User: A tryptophan sits among the strands that form this binding site on the single-stranded DNA-binding protein of Mycobacteriales. I want to compare mutants of a 63-residue minibinder against it.

The target is: MYETYSTIVGRVISDPRRNRMANGDEVISFRMASNTRRRDRATGEWIDGNSLFLTVSCWRRLVAGVASAVEKGRPVIVHGAIHTNTYTTSDGESRTELEMIADSVGLDLARCVVEYRGRADATPRPADTQAAGVDAPADATGAAA

The starting binder is: MSRREELHLRFAAIYVNNPEKLKGYLRSIGGSRRALRKIERALIKMMPEKAAEIRRVFREAMQ

Reply: That tryptophan is the target's W59, and the binder's first and third helices both rest against it. The structures and binding effects here are all model predictions, so experiments might show something different. Each mutant is made from the working design, the best so far, and compared with it.

User: Is it correct to say that the I14→V mutant outperforms the starting binder?

Reply: Correct, it is predicted to bind better. In helix 1, isoleucine lies against the target's S57, whereas valine meets W59. Valine keeps the branched, nonpolar shape with one carbon fewer, which may fit this spot more comfortably. This mutant becomes the working design.

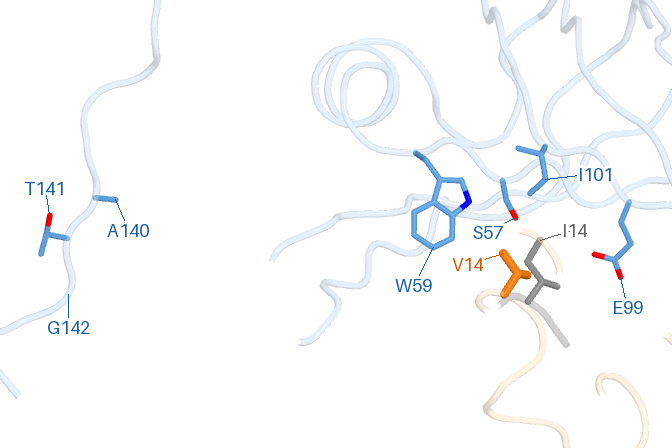
I14→V, with the old side chain gray, the new one orange, and target residues including S57 and W59 blue. Each close-up shows one of several predicted models, with close polar atoms joined by dashes; only those that persist from model to model count as bonds in the text.

User: What would you anticipate from F11→V with A13→E?

Reply: A large decline in predicted binding. In helix 1, F11 nestles against the target's H83, E99, M100 and I101, and A13 touches its W59. The mutant has no reliably modelled placement. Losing a ring or putting a charge beside tryptophan could each hurt, and this pair cannot separate them.

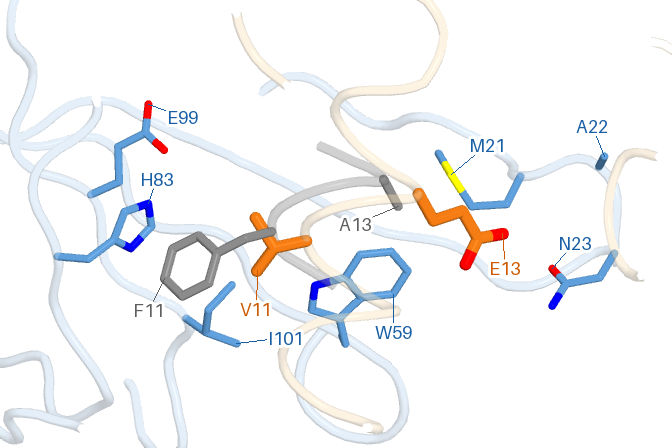
F11→V and A13→E, with target residues including W59, H83, E99 and I101.

User: In what direction, if any, would N18→Y move binding?

Reply: Downward, by prediction. The binder's loop residue N18 only grazes the target's Y87. With tyrosine there, the binder's position becomes uncertain. The ring may be too bulky, but there are no dependable contacts to confirm that.

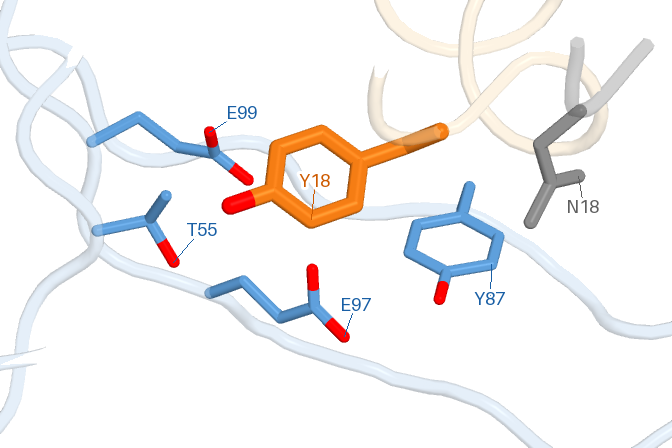
N18→Y laid onto the earlier pose, with the target's T55, Y87, E97 and E99.

User: Does M46→Y improve complementarity at the interface?

Reply: No, computed binding is about the same. From helix 3, methionine lies against the target's M21, N23 and W59, with backbone hydrogen bonds to A22 and N23. Tyrosine keeps the packing and the A22 bond, loses the N23 bond and gains one to the target's D25. These may offset each other, and M46 stays.

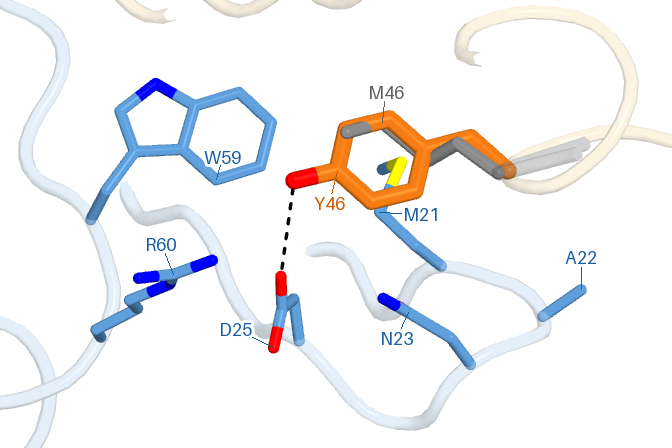
M46→Y, with target residues including M21, A22, N23, D25 and W59.

User: Does the Y15→M mutant enhance binding?

Reply: Yes, the predicted gain is large. The helix 1 tyrosine touches the target's N85 and E99, while methionine keeps only E99. Elsewhere, the binder's F11 now also reaches the target's A81 and I82, and the binder's N18 hydrogen-bonds to the target's Y87. A slimmer, flexible side chain probably lets its neighbours settle closer. M15 joins the working design.

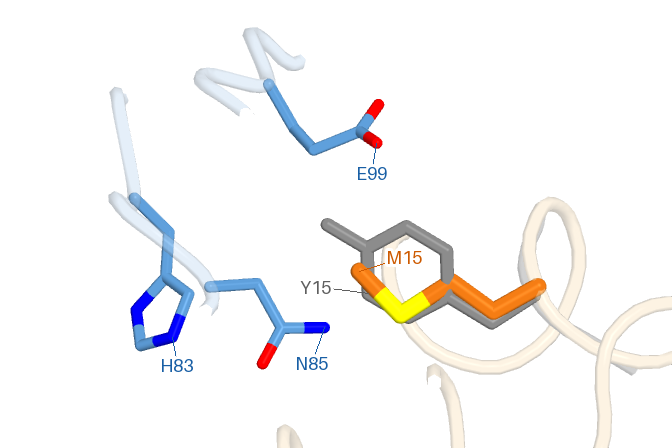
Y15→M, with the target's H83, N85 and E99.

User: Is K21→G with I29→S likely to strengthen binding?

Reply: No, the pair is expected to weaken it. Both are in helix 2. K21 lies along the target's Y87 and forms salt bridges with its E97 and E99, while glycine retains only the backbone hydrogen bond to its N85. Serine also gives up most of I29's contact with the target's M1. The lost charge pairing is a plausible cause, though neither change is isolated.

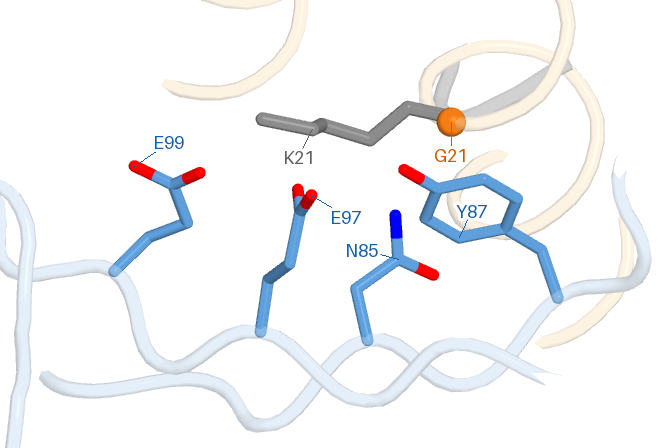
K21→G, with the target's N85, Y87, E97 and E99.

User: Would it be correct to say that V14→I outperforms the working design?

Reply: No, it underperforms in the prediction. Valine touches the target's W59, and the restored isoleucine touches both W59 and S57. Reaching the tryptophan therefore cannot by itself explain valine's advantage. Both comparisons suggest that the extra carbon fits poorly near S57, and V14 stays.

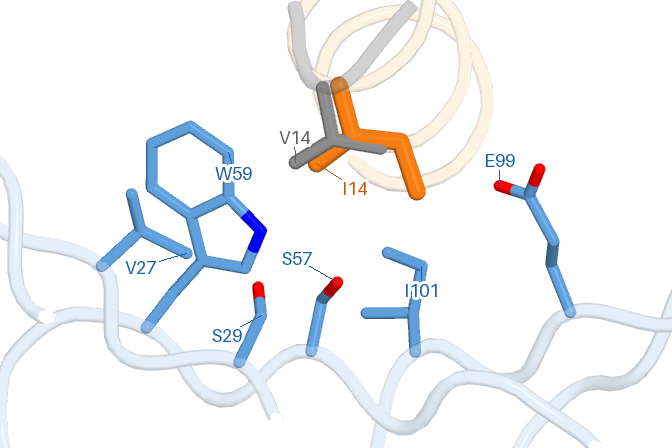
V14→I, with target residues including V27, S57 and W59.

User: What outcome would you expect from R4→P together with P48→K?

Reply: A steep decline in modelled binding. R4, in helix 1, forms a salt bridge with the target's E3 and a hydrogen bond to its M1 backbone. The loop residue P48 rests on the target's A22. The mutant cannot be placed with confidence. Proline cannot replace arginine's polar contacts and may disturb the helix, while lysine may loosen the loop, so either could contribute.

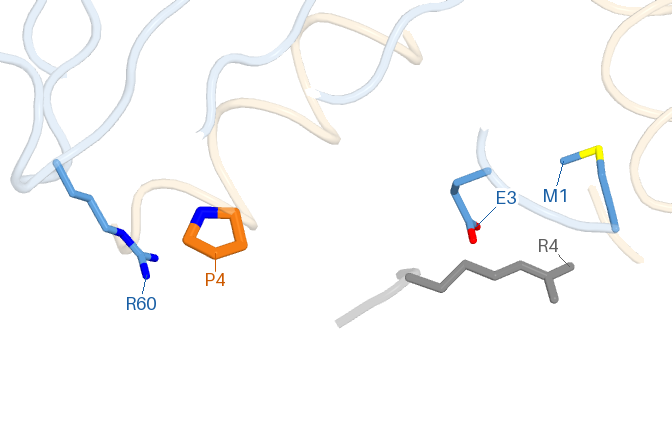
R4→P laid onto the earlier pose, with the target's M1, E3 and R60.

User: Which way, if at all, would F11→Y move binding?

Reply: Sharply downward, according to the model. Phenylalanine fills a patch formed by the target's A81, I82, H83, E99, M100 and I101. Tyrosine hydrogen-bonds to the A81 and I82 backbones but packs against only H83, E99 and I101. The binder's N18 also loses its bond to the target's Y87. Making room for the hydroxyl apparently costs more than the new bonds repay.

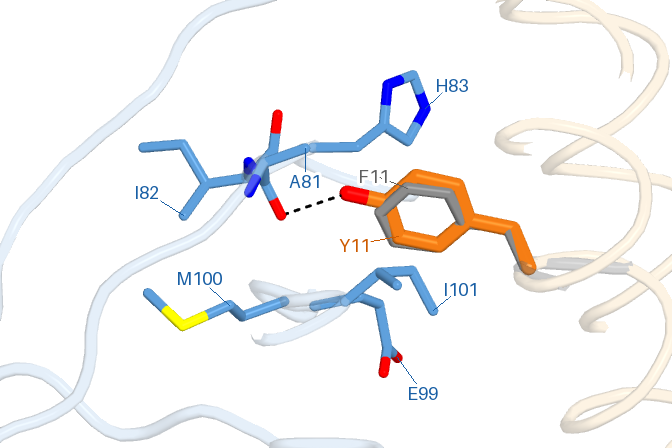
F11→Y, with the target's A81, I82, H83, E99, M100 and I101.

User: Does R10→Y make the interface more complementary?

Reply: No, predicted binding is essentially unchanged. This helix 1 arginine lies across the target's W59 and I101, near the like charge of its R60. Tyrosine preserves the packing and hydrogen-bonds to R60. That looks favourable but brings no clear gain, suggesting that packing matters more here. R10 stays.

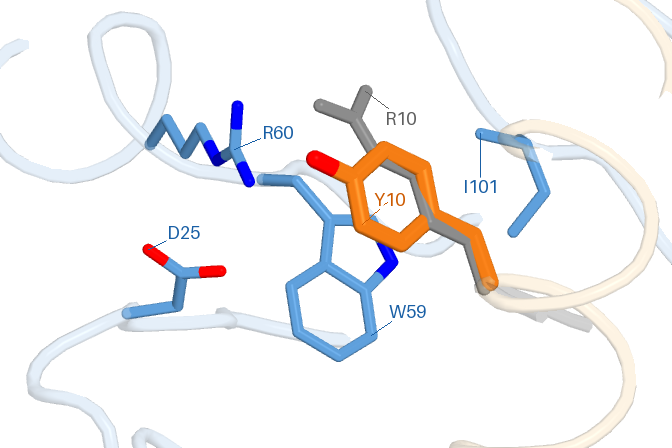
R10→Y, with the target's D25, W59, R60 and I101.

User: Does I29→L enhance binding to the target?

Reply: No, modelled binding is about the same. Isoleucine rests on the target's M1, which leucine only brushes. Meanwhile, the binder's H8 gains a hydrogen bond to the target's E3, and the binder's E20 meets the target's T89. These may compensate, or the M1 contact may matter little. The working design keeps I29.

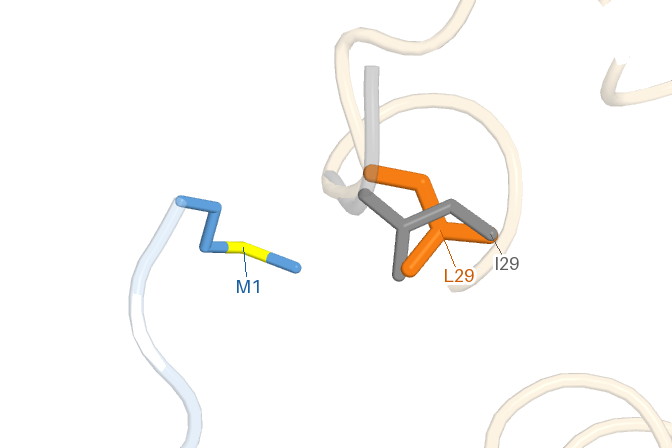
I29→L, with the target's M1.

User: Is F11→V on its own likely to strengthen binding?

Reply: No, it is predicted to weaken it greatly. The ring's broad contact with the target, around H83 and I101, gives way to an uncertain binding arrangement. Valine is nonpolar but presumably too short to span that patch. This change could account for the earlier result with A13→E, whose own effect remains unknown.

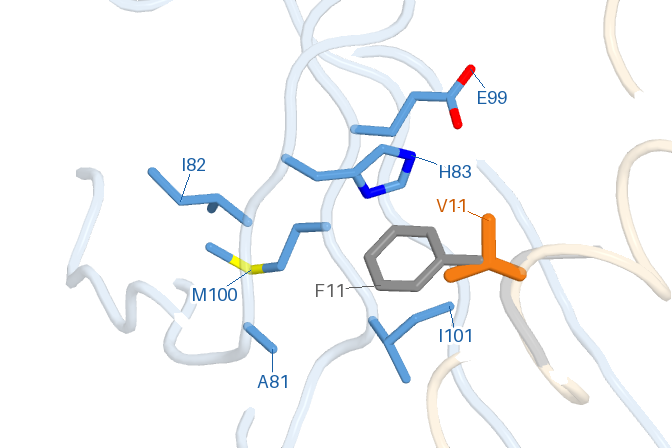
F11→V, with target residues including A81, H83 and I101.

User: Is it fair to say that H8→M outperforms the working design?

Reply: No, their computed performance is on par. This helix 1 histidine only skims the target's M1 and E3, and methionine makes no lasting contact. There seems to be little to lose here, and the change is not kept.

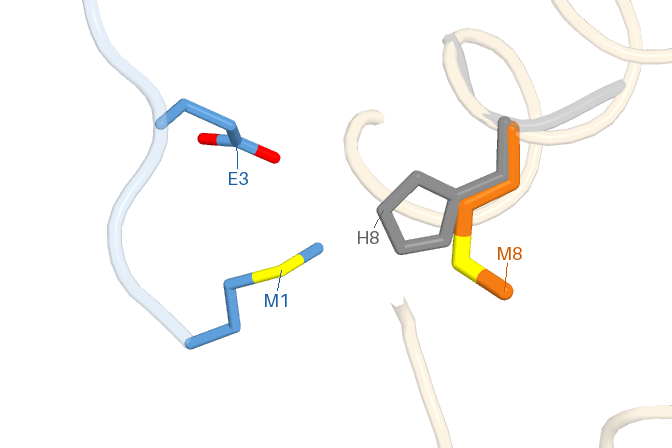
H8→M, with the target's M1 and E3.

User: What would you anticipate from E6→I combined with H8→R?

Reply: An improvement in predicted binding. In helix 1, E6 forms a salt bridge with the target's R60, whereas isoleucine has no consistent partner. Arginine at position 8, like histidine, only grazes the target's M1 and E3. The contacts do not explain the gain. A more positive binder might suit the site's acidic residues, but neither change can take the credit alone. Both enter the working design.

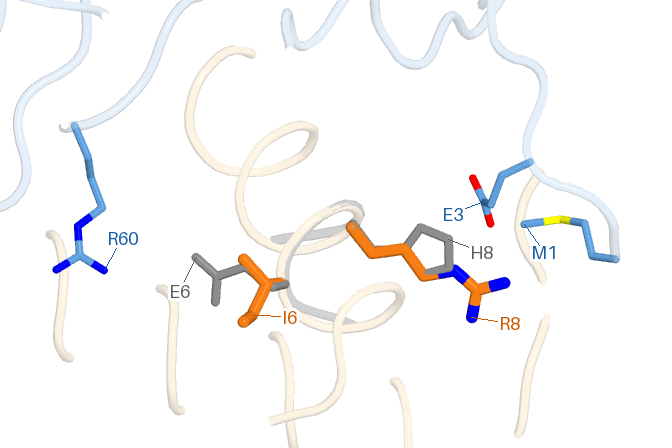
E6→I and H8→R, with the target's M1, E3 and R60.

User: In what direction, if any, does F11→Q shift binding?

Reply: Far downward, by prediction. Of the whole target patch beneath phenylalanine, glutamine holds on to I101 alone. A flexible polar amide is probably a poor substitute for a flat, nonpolar ring. Together with valine and tyrosine, this suggests that the position is selective for both shape and polarity.

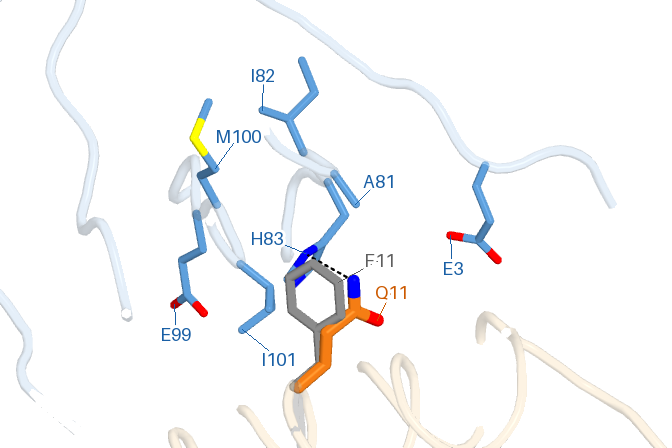
F11→Q, with target residues including A81, H83, E99 and I101.

User: Does I29→P improve the fit to the target?

Reply: No, computed binding is much worse. The contact with the target's M1 disappears, and the binder sits differently. Since leucine loosens that contact without penalty, the likelier problem is the backbone: proline lacks the amide hydrogen used in helical bonding and may distort helix 2.

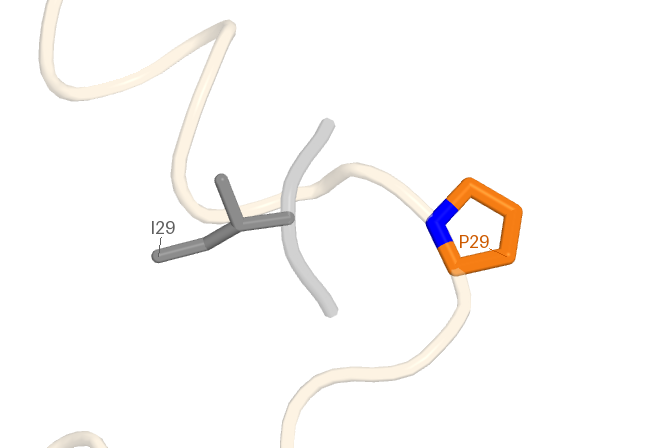
I29→P, with the old binder laid onto the new pose and no target residue close enough to draw.

User: Does the mutant with R10→V and E20→W enhance binding?

Reply: No, it greatly reduces predicted binding. Valine still touches the target's W59 and I101, without arginine's like charge near R60. In helix 2, tryptophan keeps E20's contact with the target's Y87 and extends to its T89 and S90, but the binder's N18 loses its hydrogen bond to Y87. The large ring may disturb that region, or valine may cover W59 less well. The two effects cannot be separated.

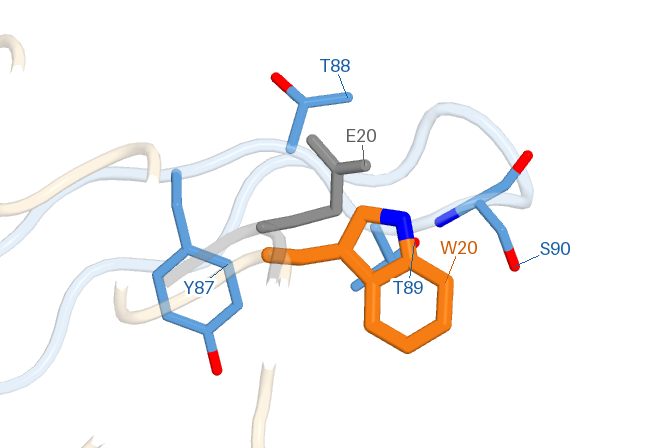
E20→W, with the target's Y87, T88, T89 and S90.

User: Which design ranks highest overall?

Reply: The one carrying E6→I, H8→R, I14→V and Y15→M. It is predicted to bind far better than the start, with a confidently modelled interface.

Its sequence is: MSRREILRLRFAAVMVNNPEKLKGYLRSIGGSRRALRKIERALIKMMPEKAAEIRRVFREAMQ

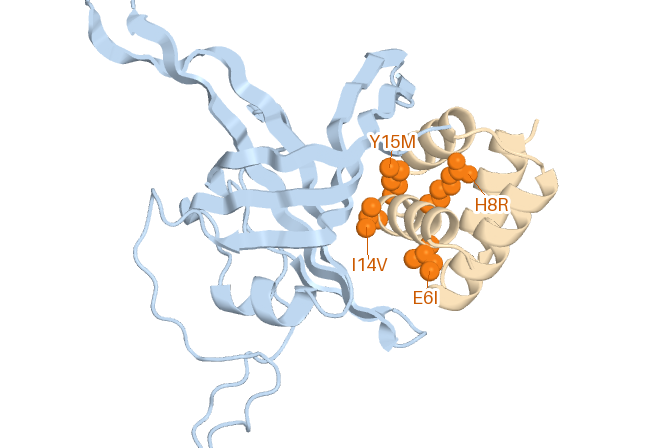
The final complex, with the target pale blue, the binder pale orange and side chains that differ from the start as orange spheres.

User: What does this target want from a binder?

Reply: The predictions most clearly favor phenylalanine at binder position 11, spread across the target's A81 to H83 and E99 to I101. Nearby they favor modest bulk, with valine over isoleucine at 14 and methionine over tyrosine at 15. The target's W59 is covered by the binder's small A13 and V14 and by larger side chains at 10 and 46, where tyrosine does about as well as arginine or methionine, respectively.

Around that core, the favored design pairs its K21 with the target's E97 and E99, its R4 with the target's E3, and its N18 with the target's Y87, though the evidence for K21 and R4 comes from double mutants. Binder I6 and R8 are favored as a pair, and either isoleucine or leucine suits position 29.

The predictions argue against shrinking F11 or making it more polar, against tyrosine at binder position 18, and against proline at 29. They also discourage choosing a side chain just because it adds contacts, since it may cost its neighbours theirs.